User: The target is a helicase from Bacteroidaceae: MKTKKTVTPFNMQEIARALREMISEDSPNASEALLSGTREAVFREIFIFHYPSFLEKLYQSIPEVDKDEELICMLVALGQSVKEIAELIYFSPERVELLCASVCRKLNVTEVREMEILMKKLLS
The starting minibinder is: MSKREEFEKRIIERAVKMTEEEAADFYIRLKEAIEDVIAAYRSLKGDPSAKEKRKELKQIFKNLLEIAALFFKGRRIKERRKQ

In silico complex, binder last:
Amino acid sequence: MKTKKTVTPFNMQEIARALREMISEDSPNASEALLSGTREAVFREIFIFHYPSFLEKLYQSIPEVDKDEELICMLVALGQSVKEIAELIYFSPERVELLCASVCRKLNVTEVREMEILMKKLLS
Amino acid sequence: MSKREEFEKRIIERAVKMTEEEAADFYIRLKEAIEDVIAAYRSLKGDPSAKEKRKELKQIFKNLLEIAALFFKGRRIKERRKQ
């Protein structure tokens, strides 16, 4: 069977941006509801479908990565800043910074920018 | 079994049964629907008279994402059953 058109991936960056835009107009508790529990599982499912090798490559680089760090790495790969990530997953910006620092140490890099570059390479 | 669980099962089962052509068409329609809802939401942003419509669009957006996740889950199940 042949497909005439190549299926292009969902724009996960735009989906993350849209979620944040909708949070900023809603109540102060909207982020608590968007990427926790069921909604986190939904986001992860869509992400993994579009980037099926991402987690495998991540575990090759950081065998000890935990679930919160996985989600941070996904969102960093999608170009989300610390503040944007904190809004999406309902962590303080300080907690997100600590998780990013933990990932950087495990990657043996000193700058978050290096982490960002590496995470974006895992998307491909 | 809750109504939500029945809905989720039905979507997954439909996705498992789709031909490759049906799945490709559904994927494209789903992608376009999500993009259209985002664009519609943005076109109404900042308009106080459109608050209720924006709330409706947010719910549609959330529903579309849930359907997408279930569809992708069903397609992964189908792929495992092939080999």
């Amino acid at each position: 069977m042949k497909t005439k058109k190549t299926v292009t991936p969902f724009n996960m960056q735009e989906i993350a941006r849209a979620l944040r835009e909708m949070i900023s107009e809603d109540s102060p508790n909207a982020s608590e509801a968007l990427l926790s529990g069921t909604r986190e599982a939904v986001f992860r499912e869509i992400f993994i479908f579009h980037y099926p090798s991402f987690l495998e490559k991540l575990y090759q680089s950081i065998p000890e990565v935990d679930k919160d760090e996985e989600l941070i790495c996904m969102l960093v790969a999608l170009g989300q800043s610390v503040k944007e990530i904190a809004e999406l997953i309902y962590f303080s910006p300080e907690r997100v910074e600590l998780l990013c620092a933990s990932v950087c140490r495990k990657l043996n890099v000193t700058e978050v920018r290096e982490m960002e570059i590496l995470m974006k390479k895992l998307l491909s | 079994m809750s109504k939500r669980e029945e809905f989720e099962k039905r979507i997954i089962e439909r996705a498992v049964k789709m031909t490759e052509e049906e799945a490709a068409d559904f994927y494209i329609r789903l992608k376009e629907a999500i993009e259209d809802v985002i664009a519609a939401y943005r076109s109404l942003k900042g308009d106080p008279s459109a608050k209720e419509k924006r709330k409706e669009l947010k719910q549609i957006f959330k529903n579309l994402l849930e359907i997408a996740a279930l569809f992708f889950k069903g397609r992964r199940i189908k792929e495992r059953r092939k080999q």
Where do they meet?

Expert: All structures and binding effects here, however plausible, are computed rather than measured. The binder's second and third helices cover a hydrophobic patch that includes target Phe10, Ile15, Leu19, Met22, Ile46 and Phe49. Around it lie charged target residues such as Glu14, Glu21, Glu25, Arg39 and Glu45. Each variant mutates the best binder so far, called the reference, and is compared with it.

User: Would you expect glutamate 21 to aspartate with phenylalanine 72 to methionine to help the binder engage?

Expert: Yes, they should help greatly, and this becomes the reference. Binder position 21 makes no steady contact either way. Met72 sits against target Phe10, Ile46, Phe49 and His50, as the phenylalanine does. A flexible chain may fit there better, but neither mutation is tested alone.

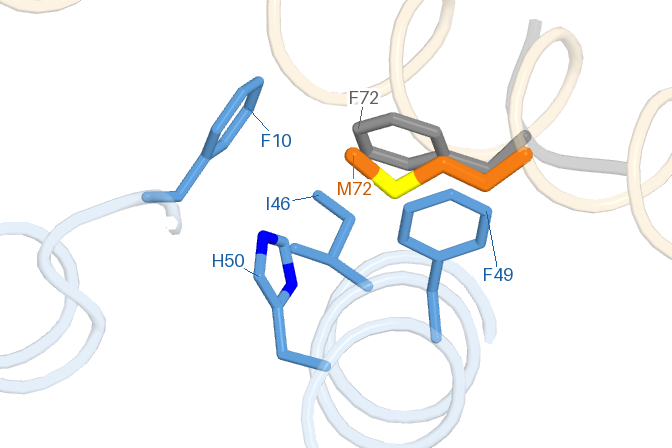
Phenylalanine 72 to methionine, with the old side chain gray, the new orange, and target Phe10, Ile46, Phe49 and His50 blue. Dashes in these pictures mark polar contacts in a single prediction; the text goes by what most predictions agree on, which may be fewer bonds.

User: Does the variant with aspartate 21 to histidine and alanine 69 to isoleucine bind more tightly or more loosely?

Expert: Far more loosely, by prediction. Binder Ala69 lies against target Val42 and Glu45, where isoleucine may be too bulky. The variant yields no reliable bound structure, so the cause is uncertain.

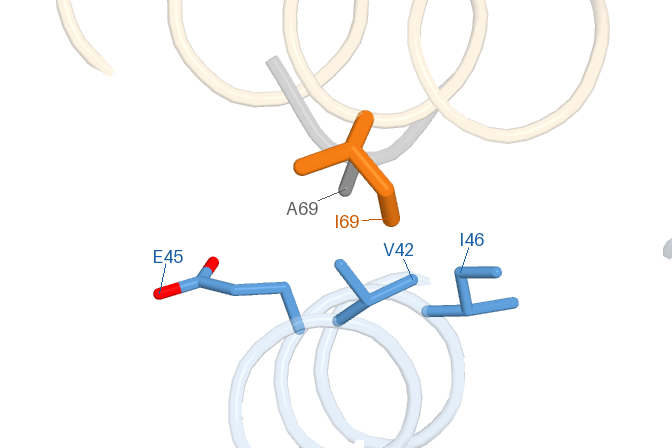
Alanine 69 to isoleucine, beside target Val42, Glu45 and Ile46.

User: Does alanine 40 to serine make it a weaker binder?

Expert: Yes, it is predicted to be weaker. Neither residue steadily touches the target. A salt bridge between binder Lys58 and target Glu32 disappears, but the contacts do not show why.

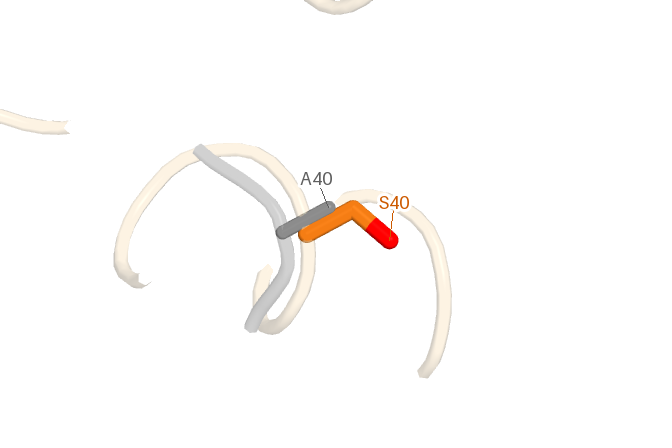
Alanine 40 to serine, with no target residue close enough to draw.

User: With tyrosine 27 to isoleucine and arginine 42 to leucine, does it retain less affinity?

Expert: No, predicted affinity is about the same, and the reference stays. Binder Ile27 still meets target Val7, Phe10 and Phe49, but lacks tyrosine's hydrogen bonds. Binder Leu42 rests against target Glu21, giving up salt bridges to it and Glu14. Those polar links may be dispensable, or offset by a new bridge from binder Asp25 to target Lys5.

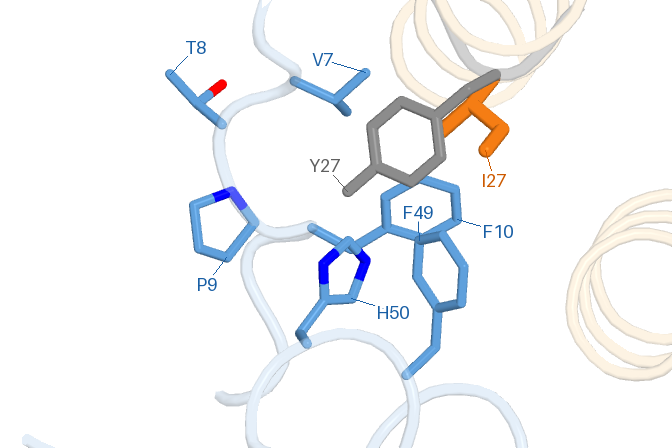
Tyrosine 27 to isoleucine, near target Val7, Phe10, Phe49 and His50.

User: Does binding get worse or better with glutamate 20 to aspartate?

Expert: Worse, the prediction says. The binder keeps its charge on a shorter side chain, and neither version has a lasting target contact. Some packing shifts elsewhere, without clearly explaining the loss.

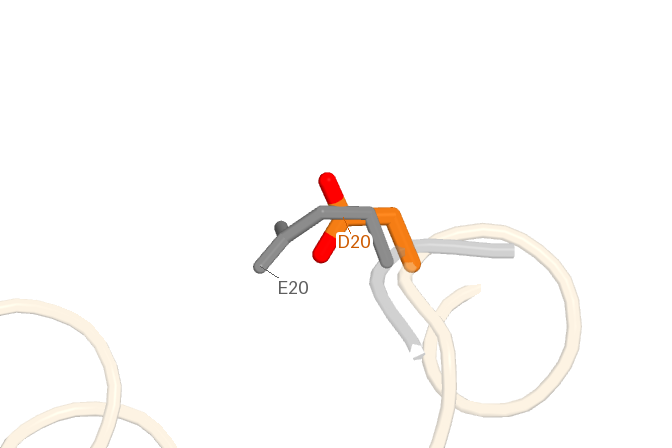
Glutamate 20 to aspartate, with no target residue near enough to show.

User: Would you expect phenylalanine 61 to alanine to help?

Expert: No, it should hinder engagement severely. The binder's ring covers target Ala18, Leu19 and Met22, whereas alanine only grazes Met22. That probably leaves a hydrophobic hollow unfilled.

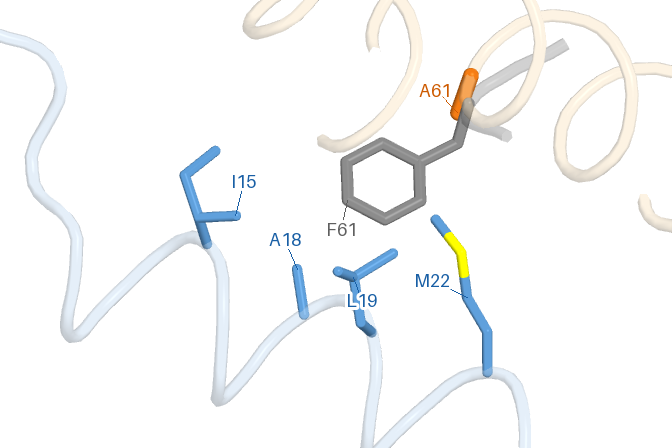
Phenylalanine 61 to alanine, facing target Ile15, Ala18, Leu19 and Met22.

User: Is binding tighter or looser with lysine 3 to alanine and methionine 72 to alanine?

Expert: It is modelled as far looser, with no dependable placement of the binder. Its Lys3 has no steady contact to lose, so removing Met72 from the hydrophobic pocket is the likelier cause, though not an isolated one.

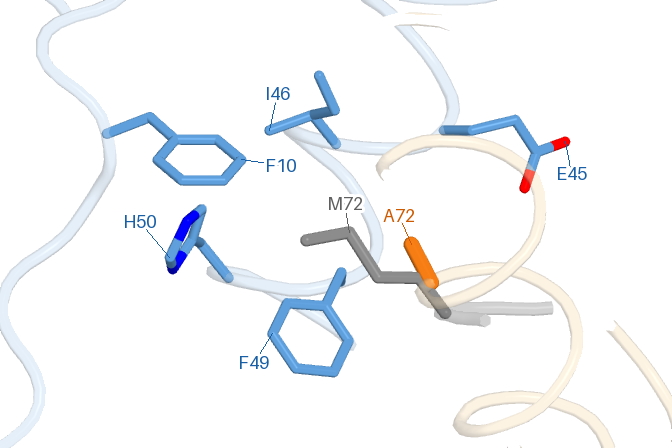
Methionine 72 to alanine, among target Phe10, Ile46, Phe49 and His50.

User: Do glutamate 66 to leucine and methionine 72 to proline weaken the binder?

Expert: Yes, predicted binding is much weaker, and no convincing complex emerges. In the reference, binder Glu66 leans on target Val42 while Met72 fills its pocket. Proline could both vacate that pocket and distort the third helix, since it lacks a backbone hydrogen to donate.

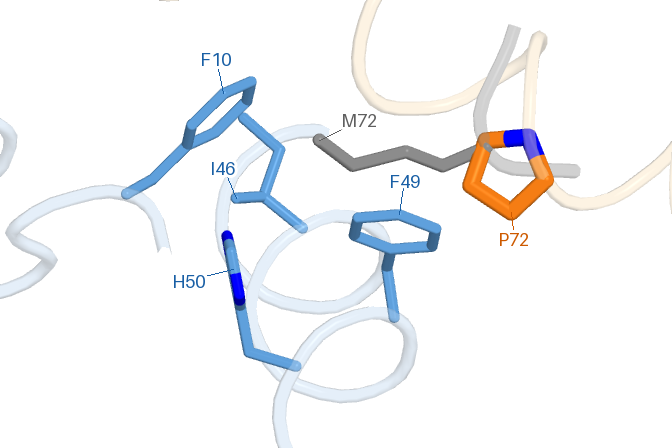
Methionine 72 to proline, among target Phe10, Ile46, Phe49 and His50.

User: Take glutamate 20 to aspartate, isoleucine 60 to arginine, glutamate 66 to leucine and arginine 75 to leucine. Does that variant retain less affinity?

Expert: No, it is predicted to hold more, and all four mutations enter the reference. Binder Leu75 settles against target Phe49, which arginine only brushes, while binder Leu66 has less contact than glutamate with target Val42. Binder positions 20 and 60 make no steady contact, and Lys62 gains a salt bridge to target Glu32. Covering Phe49 plausibly helps, but the credit cannot be assigned, and Asp20 alone is unfavorable in the earlier variant.

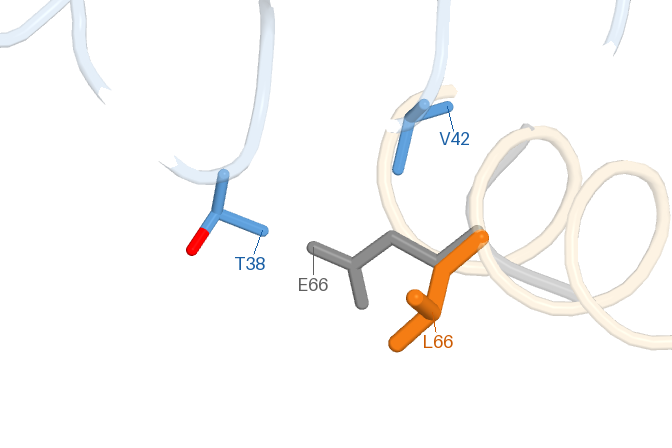
Glutamate 66 to leucine, beside target Thr38 and Val42.

User: Would you expect methionine 72 to tyrosine to help engagement?

Expert: No, it should hinder it greatly. Binder Tyr72 meets the same target residues and even hydrogen-bonds to His50, but binder Ala68 and Ala69 lose contact with target Phe10 and Ile46, respectively. The rigid ring and its hydroxyl may prop the helix away.

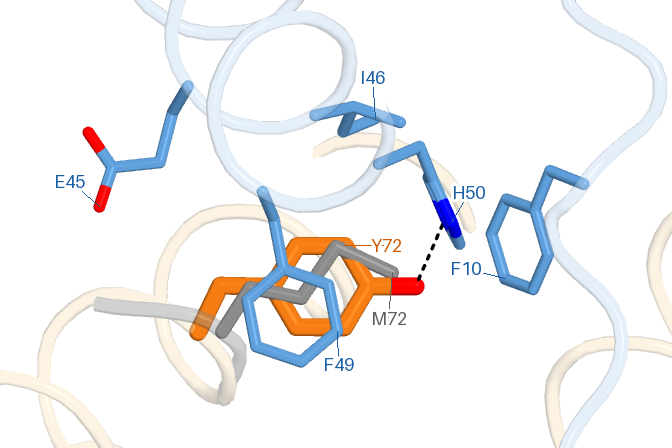
Methionine 72 to tyrosine, among target Phe10, Ile46, Phe49 and His50.

User: With isoleucine 28 to glutamine and leucine 65 to asparagine, does it bind more tightly or more loosely?

Expert: Much more loosely than the reference, as computed. Binder Ile28 rests on target Val7, and binder Leu65 on target Ile15 and Ile46. Both polar replacements merely skim the surface, and asparagine seems poorly suited to the hydrophobic center.

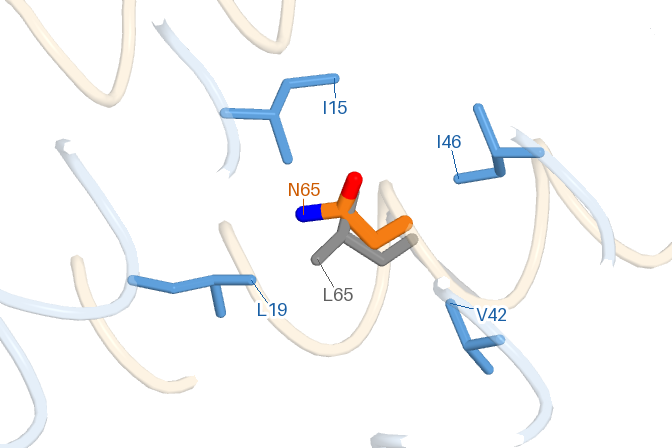
Leucine 65 to asparagine, facing target Ile15, Leu19, Val42 and Ile46.

User: Do aspartate 20 to glutamate, isoleucine 28 to tyrosine, phenylalanine 61 to isoleucine and leucine 66 to isoleucine make it weaker?

Expert: Yes, weaker binding is expected. Binder Tyr28 adds a hydrogen bond to the backbone of target Thr8, while binder Glu20 and Ile66 make only glancing contact. Binder Ile61 keeps target Met22 but loses Ala18 and Leu19. That echoes the alanine variant, although the four effects cannot be separated.

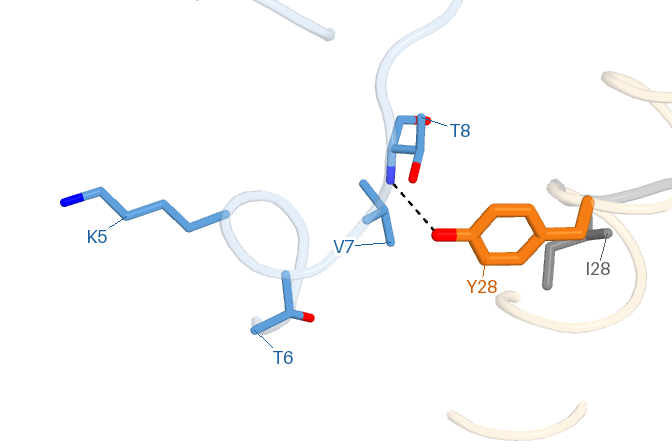
Isoleucine 28 to tyrosine, beside target Lys5, Thr6, Val7 and Thr8.

User: Does the tyrosine 27 to valine variant retain less affinity?

Expert: No, computed affinity is about the same, so the reference keeps tyrosine. Binder Val27 reaches only target Val7, losing the packing on Phe10 and Phe49 and the hydrogen bonds to Phe10 and His50. Those contacts apparently add little overall.

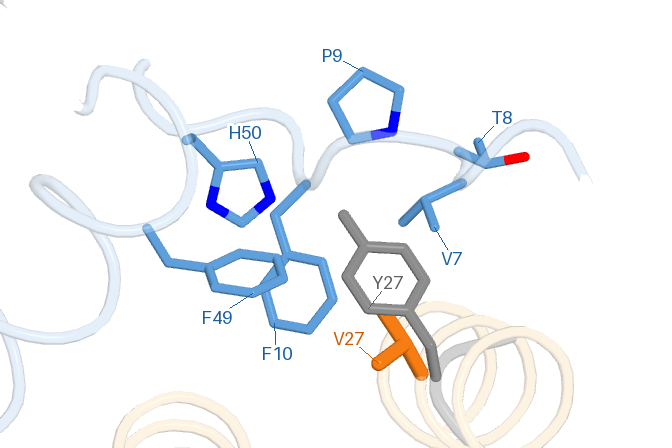
Tyrosine 27 to valine, near target Val7, Phe10, Phe49 and His50.

User: Is binding worse or better with arginine 4 to glutamine and isoleucine 28 to glutamine?

Expert: Most likely neither, by prediction, and the reference stands. The binder loses Arg4's hydrogen bond to target Thr38 and most of its position 28 contact with target Val7. Since Gln28 is tolerated here, Asn65 probably accounts for their earlier joint loss.

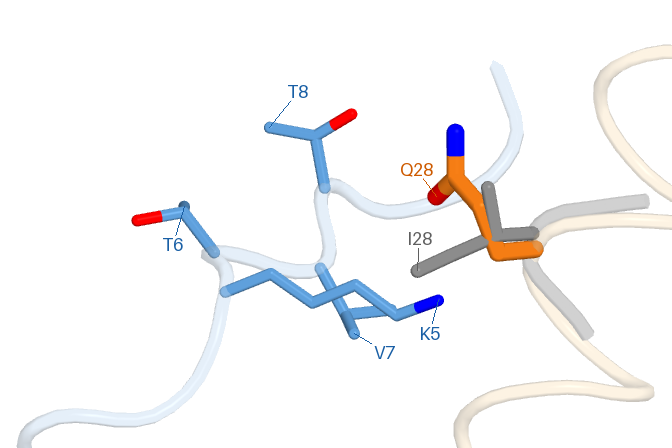
Isoleucine 28 to glutamine, beside target Lys5, Thr6, Val7 and Thr8.

User: Would you expect arginine 4 to glutamine alone to help?

Expert: No, modelled engagement seems unaffected, and the mutation is not kept. The bond to target Thr38 goes again, perhaps at little cost because water can replace it.

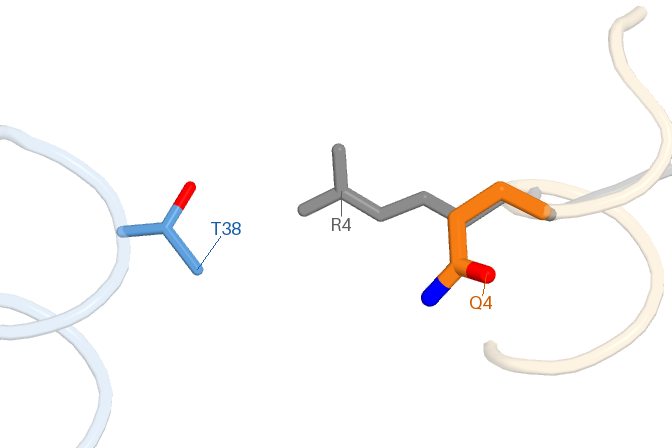
Arginine 4 to glutamine, near target Thr38.

User: Does the lysine 62 to aspartate variant bind more tightly or more loosely?

Expert: More tightly, according to the prediction, and it becomes the reference. Binder Lys62 pairs with target Glu32 but sits near the positive target Arg39. Aspartate forms a salt bridge with Arg39 instead, apparently turning repulsion into attraction.

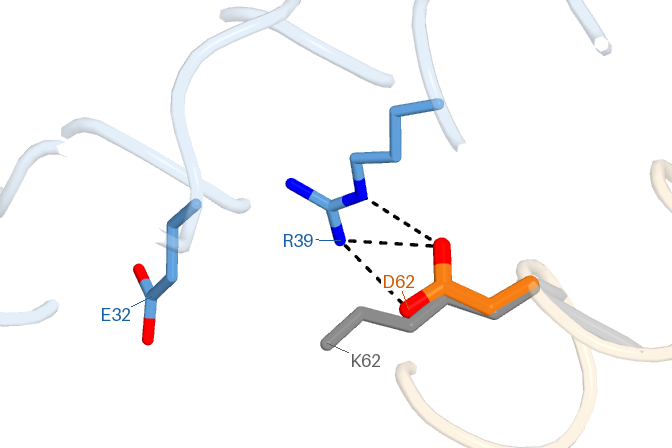
Lysine 62 to aspartate, with target Glu32 and Arg39.

User: Which design is best overall, and what does this target want?

Expert: That last variant, predicted to bind far better than the start: MSKREEFEKRIIERAVKMTDDEAADFYIRLKEAIEDVIAAYRSLKGDPSAKEKRKELKQRFDNLLLIAALFMKGLRIKERRKQ
It carries Asp20, Asp21, Arg60, Asp62, Leu66, Met72 and Leu75.

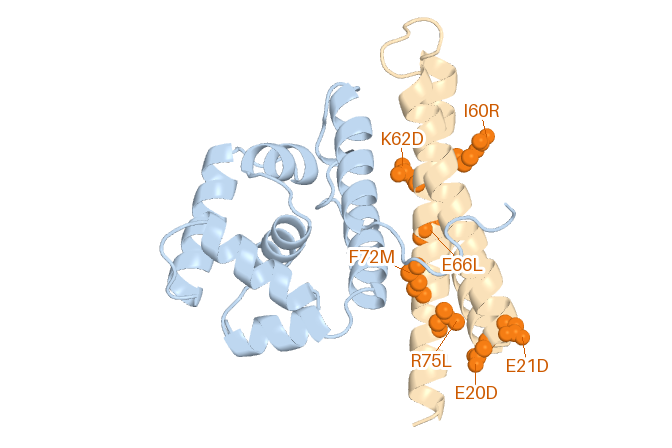
The final complex, with the target pale blue, the binder pale orange and side chains that differ from the start as orange spheres.

The predictions favor a closely fitted hydrophobic face on the binder's third helix. That means phenylalanine at 61 over target Ala18, Leu19 and Met22, leucine at 65 against target Ile15 and Ile46, and flexible methionine at 72 among target Phe10, Ile46, Phe49 and His50. At the rim, they favor a negative charge at binder position 62 facing target Arg39, and possibly leucine at 75 on target Phe49. Binder positions 4, 27, 28 and 42 tolerate some substitution despite their contacts.

They disfavor shrinking binder Phe61 or putting tyrosine at 72. Less directly, combined mutations argue against a polar residue at 65, bulk at 69, and alanine or proline at 72.